# Fitting an antibody to a glutamine amidotransferase-like domain

How does a binder cover oily side chains without stranding the charges beside them? That is the problem at this site on a type 1 glutamine amidotransferase-like domain-containing protein from an uncultured Campylobacter species. A helical stretch presents aromatic rings and positive charges, while nearby loops carry glutamates.

The target sequence: MTEMFLCSYFAGAATLFEDYARQNVRAKEVLFIPTAANVEEYRDYVDEAKEAFVKMGFTLQILDVSKASEAEAKAKISAAQVLYVSGGNTFYLLRELKKKDLAGLIAKRVRSGELIYVGESAGAMIAAPSVEYASVMDEAGEYGAA

The starting antibody Fv: VH: QVQLVQSGAEVKKPGASVKVSCKASGYTFTGYSISWVRQAPGQGLEWMGVIRPNGSTKYAQKLQGRVTMTTDTSTSTAYMELRSLRSDDTAVYYCARLIHSLMDVWGQGTTVTVSS VL: DIQMTQSPSSLSASVGDRVTITCRASEDINGLLSWYQQKPGKAPKLLIYAADFLHTGVPSRFSGSGSGTDFTLTISSLQPEDFATYYCQQNYRRYTFGQGTKLEIK

Co-folded model of the target and the binder:
């Protein structure tokens, strides 16, 4: 089953994700991609998302796609059960994912049900068709339900 | 269909203010930022600023102190007010919906003429 | 603010020609550049985003390239409907536009 949790502000939706994760996540480890925020002036939501995962008992593995090798990024994404992609600059994120040839791998693993995708703001927008971006941005944890 | 409809043309004297409205329809207004761009006659596009759904704004440096952007979520309407008008503020003023930083849908434009 | 300089300011070309328009940023914009087309009396229309991503519905004869401070819009085979003014815009900080390039069809 394809599983995505898409939100505009993850720290504010953390309780909803925790309820979802209780049923669907075996190991509490998240691959945490903060890359979209690299070029942003305001980044507090990234630290808030990290704190929310830690409070839920997750171990974080940080992957900055802009700095990691293609091989390292692919290996970590292939091994992950939960992937979090932060808010920030959507098009910067798209370019960095394209440079490392990662979008296809992520999409394949999400479609197969092997990877649970958690996207906040920019991270949510790259996961949805452009027509659906507006409805997803306003509702935490509801992309699959919406 | 996504649509932005702007208020009608305005004629103002130097020193006055103008407030242009931009009514959105066909999408969830509170999910997107609105940006304003102006174009003086025969000139290029000039970015004026942006207002985000949470009400925060960022303005072009040249306009800081003279421009105010607001929204009314109950009517799905964005506003741009430019104060202390000068003749070189004569332009067509556009609102545009942002998908992040991209202006994917534009209003029809509002002509503001500032003449003494 | 980041200054965007387009070249040339105008050009004339024939149907079927390959046309190239350049845009230079005053500082690195991290690939965050878009291209717009504007026809007389109309609002601008988005063509290219993030330097080289084609916006939905835009013909494949349009393409973008570049990185750092130097970017290019290319029309591979010019059509009569491509007569317009083209603007680049940086989407990194305070979203400034280039001054425009007027494309005239011979």
């Amino acid at each position: 089953m394809t599983e995505m949790f898409l939100c505009s502000y993850f720290a504010g939706a953390a309780t909803l994700f925790e309820d979802y994760a209780r049923q669907n996540v075996r190991a509490k480890e998240v691959l945490f991609i903060p890359t979209a925020a690299n070029v942003e002036e305001y980044r507090d939501y990234v630290d808030e998302a990290k704190e929310a995962f830690v409070k839920m008992g997750f171990t974080l593995q940080i992957l900055d796609v802009s700095k990691a090798s293609e091989a390292e990024a692919k290996a970590k994404i292939s091994a992950a059960q939960v992937l979090y992609v932060s808010g920030g600059n959507t098009f910067y994120l798209l370019r960095e994912l394209k440079k490392k040839d990662l979008a296809g791998l992520i999409a394949k693993r999400v479609r197969s049900g092997e990877l649970i995708y958690v996207g906040e703001s920019a991270g949510a927008m790259i996961a949805a068709p452009s027509v659906e971006y507006a409805s997803v941005m306003d509702e935490a944890g509801e992309y699959g339900a919406a | 269909q996504v649509q932005l409809v702007q208020s009608g043309a305005e004629v103002k004297k130097p020193g006055a203010s103008v407030k242009v409205s931009c009514k959105a329809s066909g999408y969830t207004f509170t999910g997107y930022s609105i940006s304003w761009v102006r174009q003086a006659p025969g000139q290029g596009l000039e970015w004026m600023g942006v207002i985000r759904p949470n009400g925060s704004t960022k303005y072009a440096q040249k306009l800081q102190g003279r421009v105010t952007m607001t929204t009314d979520t109950s009517t799905s309407t964005a506003y741009m007010e430019l104060r202390s008008l000068r003749s070189d503020d004569t332009a067509v003023y556009y609102c545009a919906r942002l998908i992040h930083s991209l202006m994917d849908v534009w209003g029809q434009g509002t002509t503001v003429t500032v003449s003494s | 603010d980041i200054q965007m300089t387009q070249s040339p300011s105008s050009l004339s070309a024939s149907v079927g020609d390959r046309v190239t328009i350049t845009c230079r940023a005053s500082e690195d914009i991290n690939g965050l550049l878009s291209w717009y087309q504007q026809k007389p009396g109309k609002a601008p229309k988005l063509l290219i985003y993030a330097a080289d991503f084609l916006h939905t519905g835009v013909p494949s004869r349009f393409s973008g390239s570049g990185s750092g401070t130097d970017f290019t819009l290319t029309i591979s085979s010019l059509q009569p409907e491509d007569f317009a003014t083209y603007y680049c815009q940086q989407n990194y900080r305070r979203y400034t536009f280039g001054q425009g390039t007027k494309l005239e069809i011979k």

HC and LC mark the antibody's heavy and light chains, each numbered sequentially. All structures and outcomes here come from computation, with no experimental measurement. Each design is built on, and compared with, the best so far, called the template.

## The heavy-chain loops and their light-chain neighbours

HC Gly31, in CDR-H1, has no steady contact with the target. Would HC Gly31Leu be predicted to bind more weakly than the template, or more strongly?

More weakly, most likely. The model cannot place this design with confidence, so no contacts are available to explain the loss. The template stays.

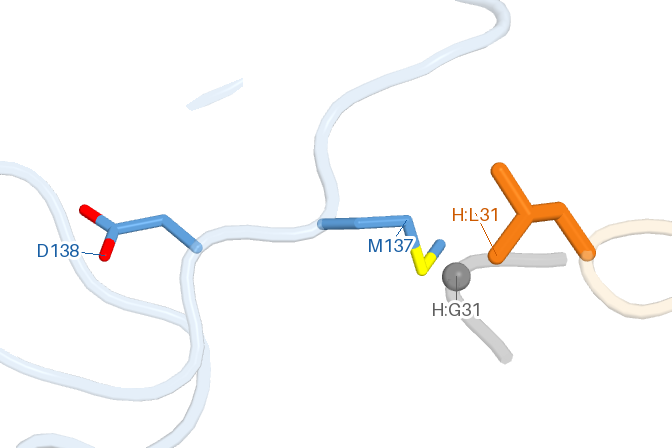
HC Gly31Leu near target Met137 and Asp138, with the old side chain in gray, the new one in orange and target residues in blue. Dashes in these pictures mark polar contacts in a single prediction; only those that persist from model to model count as bonds in the text.

HC Ile99, in CDR-H3, grazes target Phe91, and LC Tyr92, in CDR-L3, rests against target Val39. True or false: with HC Ile99Phe/LC Tyr92Asp, predicted binding falls below the template's.

True, and the pair is dropped. Again no reliable pose emerges. The larger ring may crowd the interface, or aspartate may be a poor partner for valine, but the two effects cannot be separated.

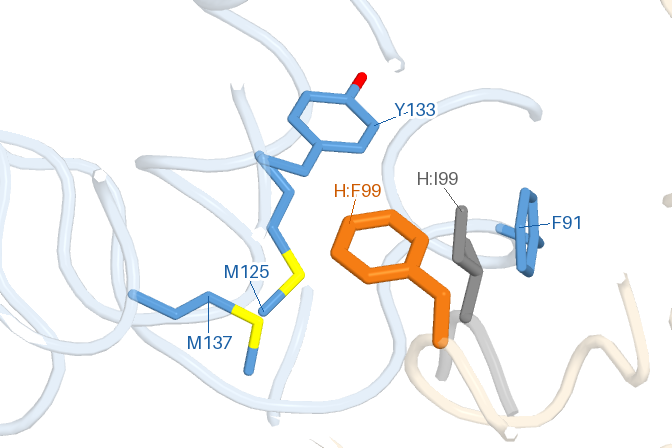
HC Ile99Phe laid onto the earlier design's pose, with target Phe91, Met125, Tyr133 and Met137.

HC His100, in CDR-H3, hydrogen-bonds to target Thr90 and packs against it, Phe91 and Met125. What does HC His100Glu do to predicted affinity?

It raises it, and this design becomes the template. The pose shifts: Glu100 keeps the hydrogen bond and the packing on Thr90 and Phe91 but leaves Met125, and LC Arg93 stops packing on target Glu41. With less packing overall, the gain may come from a flexible carboxylate accepting hydrogen bonds better than the ring does.

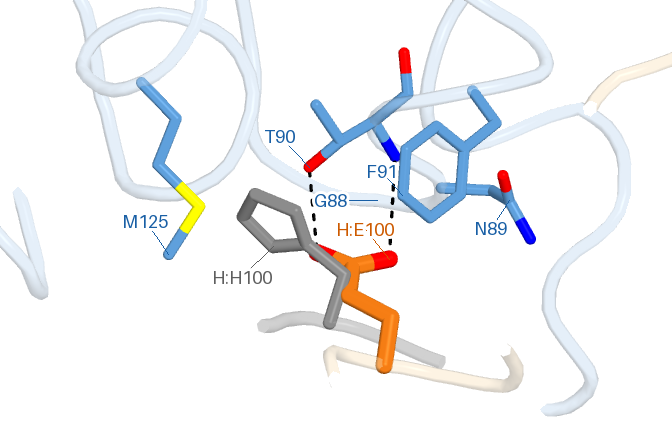
HC His100Glu with target Gly88, Asn89, Thr90, Phe91 and Met125.

LC Asn30, in CDR-L1, lies against target Val39 and Tyr92. Is there any binding penalty from LC Asn30Tyr?

None is predicted, and no bonus either, so the template keeps asparagine. Tyrosine touches the same two residues. Elsewhere, HC Ile99 and LC His55 reach target Glu132, and LC Arg93 packs on Glu41 again, to no net benefit. The position seems to have room for a ring without needing one.

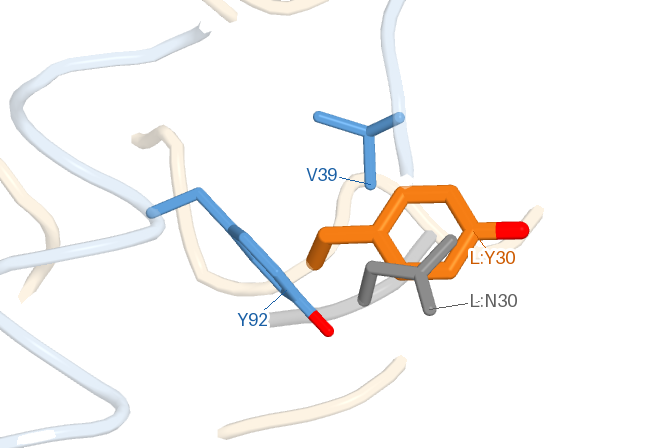
LC Asn30Tyr with target Val39 and Tyr92.

HC Glu100 hydrogen-bonds to target Thr90 and packs against Thr90 and Phe91. Is predicted binding preserved, improved or reduced by HC Glu100Gly?

It is sharply reduced, with no dependable pose, and glutamate stays. Glycine has no side chain to offer Thr90 and may also loosen the loop, so this swap probably removes an anchor.

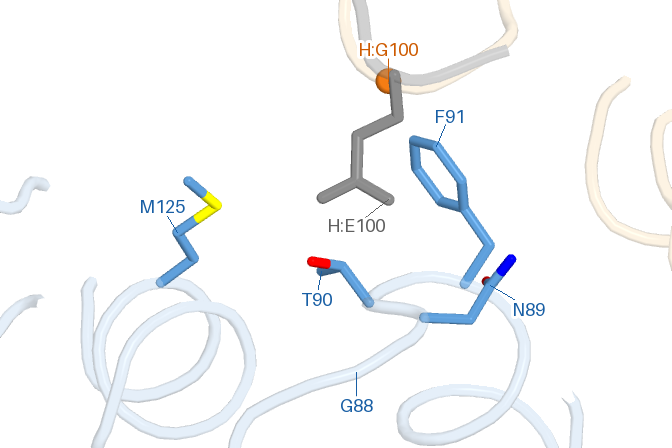
HC Glu100Gly laid onto the earlier design's pose, with target Gly88, Asn89, Thr90, Phe91 and Met125.

Neither HC Gly31 nor HC Met103, in CDR-H3, holds a steady contact with the target. Should HC Gly31Lys/Met103Ile go into an affinity-maturation round?

Yes; the pair is predicted to boost binding, and both swaps join the template. Lys31 only brushes target Ser135 and Ile103 makes no lasting contact, while HC Ile99 gains packing on target Glu132. An adjustment of the loops is plausible, though neither swap can be credited alone. Given the earlier leucine, position 31 may take a charged side chain more readily than an oily one.

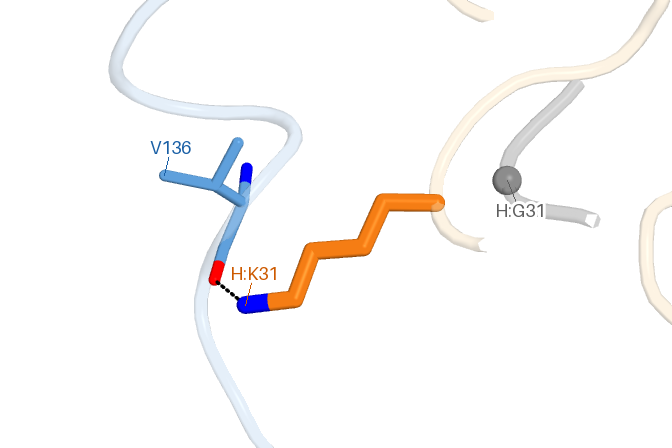
HC Gly31Lys with target Val136.

HC Ser33, in CDR-H1, also lacks a steady target contact. Would HC Ser33Gly be expected to weaken binding or strengthen it?

Strengthen it, most likely, and this design becomes the template. Gly33 itself stays out of contact. However, LC Tyr49 now packs on target Tyr133 and hydrogen-bonds to the Ala134 backbone, and LC Phe53 packs on Ala134. In exchange, HC Ile99 and LC Tyr49 leave target Val131, and LC Ala50 stops packing on Arg95. Removing the serine side chain may let the neighbouring loops settle differently.

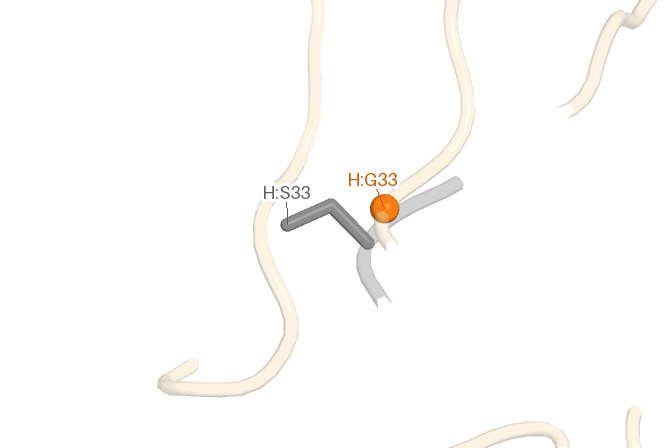
HC Ser33Gly, with no target residue close enough to be drawn.

## Along the target's helix and the Glu132 loop

LC Asp52, in CDR-L2, forms salt bridges with target Arg95 and Lys98, plus a backbone hydrogen bond to Lys98. True or false: with LC Asp52Trp, the antibody is predicted to bind less well than the template.

True, so aspartate stays. Tryptophan packs against Arg95, Lys98 and Lys99, but the pose shifts, LC Tyr49 loses target Tyr133 and Ala134, and HC Ile99 loses Glu132. Covering these positive side chains appears to be a poor substitute for pairing with their charge.

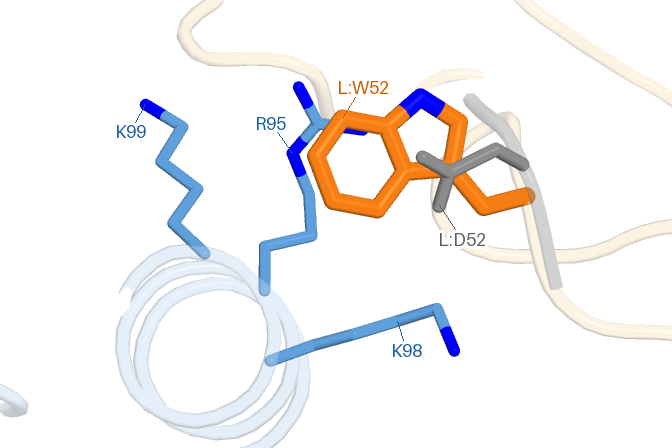
LC Asp52Trp with target Arg95, Lys98 and Lys99.

LC Tyr49, a framework residue, packs on target Phe91 and Tyr133 and hydrogen-bonds to the Ala134 backbone. What does LC Tyr49Gly do to predicted affinity?

It lowers it, and the swap is discarded. Glycine scarcely reaches Tyr133. In the shifted pose, HC Lys58 gains a salt bridge to target Glu41, but HC Arg97 and Ile99 lose Glu132 and LC Leu32 loses Phe91. The tyrosine probably ties the target's helix and loop into one binding surface.

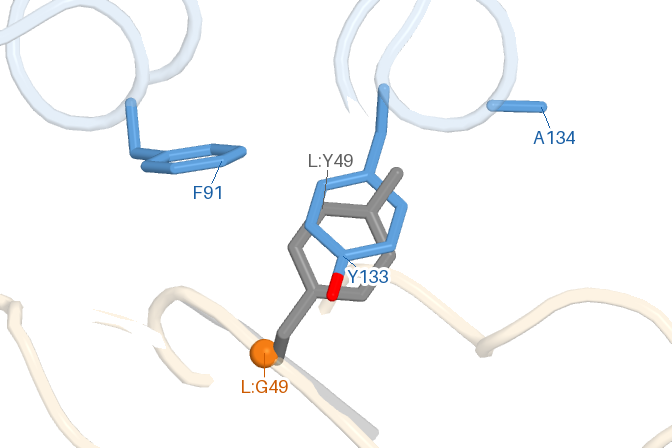
LC Tyr49Gly with target Phe91, Tyr133 and Ala134.

HC Asp104, in CDR-H3, makes only glancing contact with target Glu132. Does HC Asp104Tyr carry a binding penalty?

Yes, a penalty is predicted, and the template stands. Tyrosine finds no steady partner, and the pose moves. HC Arg97 loses its salt bridge to Glu132, HC Ile99 leaves that residue too, and LC Tyr49 leaves target Tyr133. Aspartate may help shape CDR-H3 so that its neighbours can bind.

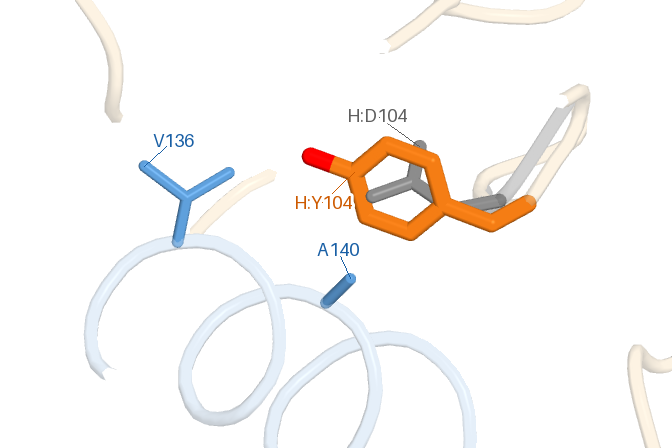
HC Asp104Tyr, with the old binder laid onto the new pose and target Val136 and Ala140 drawn.

## The light-chain loops and CDR-H3

In CDR-L1, LC Asn30 touches target Val39 and Tyr92, while LC Leu32 packs on target Asn89, Phe91 and Tyr92. Is predicted binding preserved, improved or reduced by LC Asn30Asp/Leu32Ile?

It is greatly reduced, and neither swap is kept. Ile32 has the same partners as leucine, but Asp30 loses Val39. The pose shifts, and HC Glu100 trades its hydrogen bonds with target Thr90 for one with Ser121, while HC Ile99 moves from Glu132 to Met125. Either the new charge or the altered branching could be responsible, and losing the Thr90 bonds may explain the size of the drop.

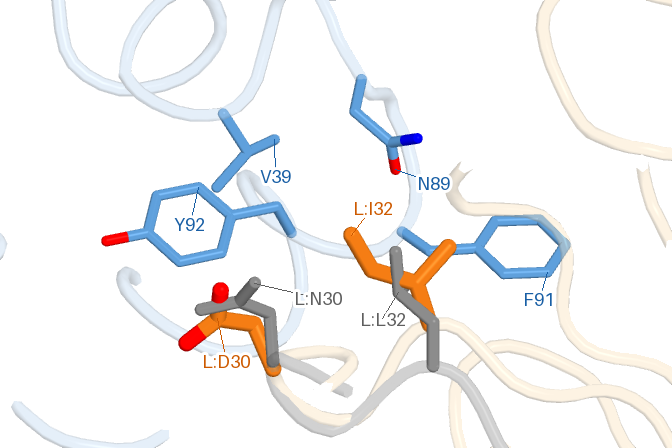
LC Asn30Asp/Leu32Ile with target Val39, Asn89, Phe91 and Tyr92.

LC Tyr92 now only skims target Val39. Should LC Tyr92Val go into an affinity-maturation round?

No; it is predicted to undermine binding. Valine makes no steady contact. Although LC Ala50 regains packing on target Arg95, HC Arg97 loses its bridge to Glu132, and LC Tyr49 and Phe53 both lose Ala134. The ring may support the antibody's own loops, since its faint target contact hardly explains the result.

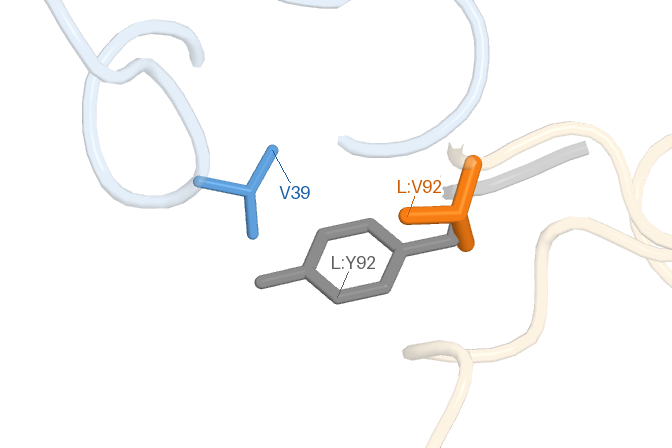
LC Tyr92Val with target Val39.

HC Arg97, in CDR-H3, forms a salt bridge with target Glu132, and LC Asp52 pairs with target Arg95 and Lys98. Would HC Arg97His/LC Asp52Asn be predicted to bind more weakly or more strongly?

More weakly, most likely, so the template is unchanged. His97 has no steady contact, and Asn52 manages only a hydrogen bond to Arg95. The light chain also loses target Tyr133 and Ala134, though HC Lys58 bridges to Glu41. Lost charge pairing is the likely cause, but each swap's share is unknown.

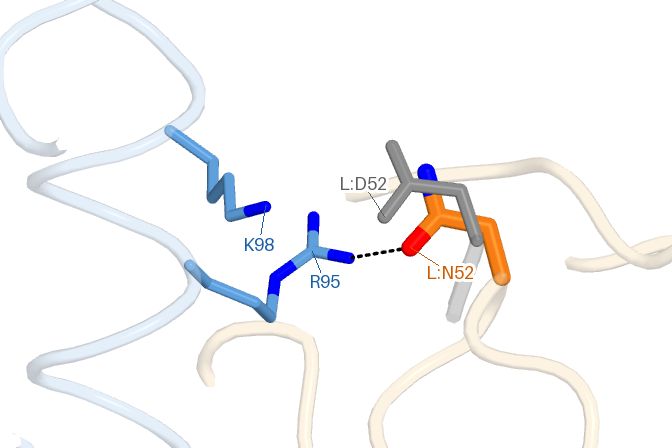
LC Asp52Asn with target Arg95 and Lys98.

In the current template, HC Glu100 packs on target Thr90 and hydrogen-bonds to both its side chain and its backbone. True or false: with HC Glu100Tyr, predicted binding falls short of the template's.

True, by a wide margin, and glutamate remains. Tyrosine packs on Thr90, Phe91 and Met125, as the original histidine does, but forms no hydrogen bond. The pose shifts, costing HC Ile99 its contact with target Glu132 and LC Asp52 its backbone bond to Lys98. Taken together, the four residues tried here suggest that bonding to Thr90 matters more than bulk.

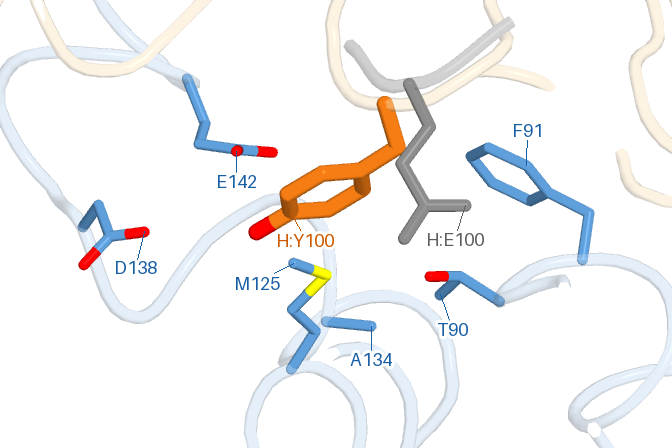
HC Glu100Tyr, with the old binder laid onto the new pose and target Thr90, Phe91, Met125, Ala134, Asp138 and Glu142 drawn.

LC Phe53, in CDR-L2, packs on target Leu94, Arg95, Lys98 and Ala134. LC Arg93, in CDR-L3, hydrogen-bonds to the backbone of target Val39. What does LC Phe53Tyr/Arg93Lys do to predicted affinity?

It cuts it steeply, and the pair is set aside. Tyr53 gains a hydrogen bond to the Leu94 backbone and still packs on Leu94 and Lys98, but leaves Arg95 and Ala134. Lys93 holds no steady contact, and LC Tyr49 loses target Tyr133 and Ala134. The added hydroxyl may reposition the ring, or lysine may lack arginine's reach; this design cannot tell which matters more.

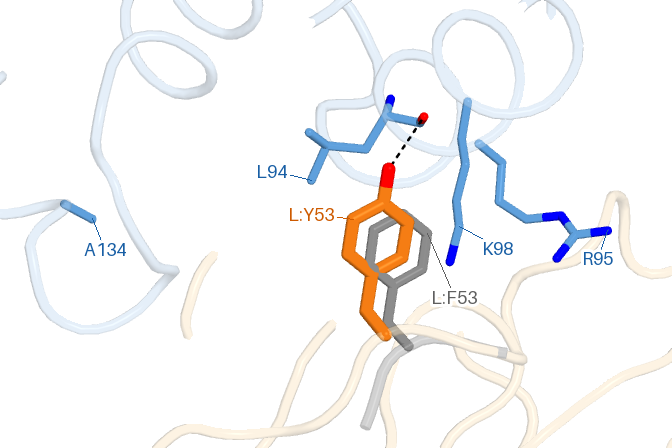
LC Phe53Tyr with target Leu94, Arg95, Lys98 and Ala134.

LC Ala50, in CDR-L2, hydrogen-bonds through its backbone to target Arg95. Is any binding penalty expected from LC Ala50Glu?

Yes, a large one, and alanine stays. The model finds no convincing pose. An acid beside arginine looks attractive, but a backbone contact implies close quarters, where a long charged side chain may not fit.

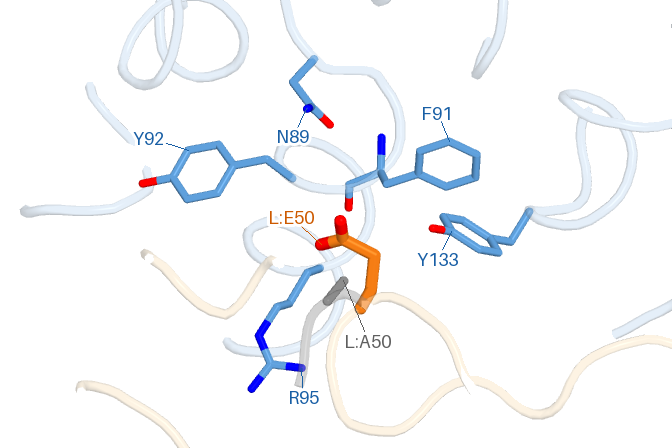
LC Ala50Glu with target Asn89, Phe91, Tyr92, Arg95 and Tyr133.

## What the target asks of a binder

The best design carries HC Gly31Lys/Ser33Gly/His100Glu/Met103Ile and the original light chain. It is predicted to bind far better than the starting antibody, with a confidently modelled interface.

Its sequence: VH: QVQLVQSGAEVKKPGASVKVSCKASGYTFTKYGISWVRQAPGQGLEWMGVIRPNGSTKYAQKLQGRVTMTTDTSTSTAYMELRSLRSDDTAVYYCARLIESLIDVWGQGTTVTVSS VL: DIQMTQSPSSLSASVGDRVTITCRASEDINGLLSWYQQKPGKAPKLLIYAADFLHTGVPSRFSGSGSGTDFTLTISSLQPEDFATYYCQQNYRRYTFGQGTKLEIK

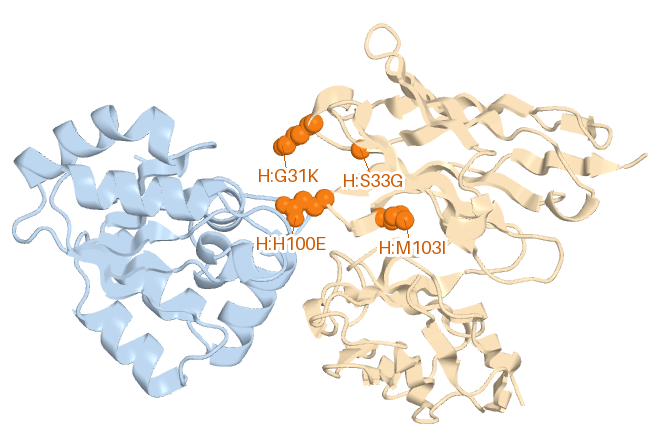
The whole final complex, with the target in pale blue, the binder in pale orange and side chains that differ from the start as orange spheres.

The predictions favor a hydrogen-bonding side chain at HC 100, with glutamate the best of those tried, to hold target Thr90. Next to it, HC Ile99, HC Leu102, LC Leu32 and LC Tyr49 cover target Phe91 with nonpolar surface. LC Tyr49 and Phe53 extend that aromatic packing to the target's Tyr133 and Ala134 loop.

The favored design pairs charge with charge: LC Asp52 meets target Arg95 and Lys98, and HC Arg97 meets Glu132. Near target Val39, it keeps LC Arg93 and a neutral residue at LC 30. The predictions also favor small residues at LC 50 and HC 33, and retaining HC Asp104 and LC Tyr92 despite their slight contact with the target.

They argue against trading hydrogen bonds or salt bridges for aromatic bulk, stripping anchoring side chains to glycine, and adding an acid merely because an arginine is near.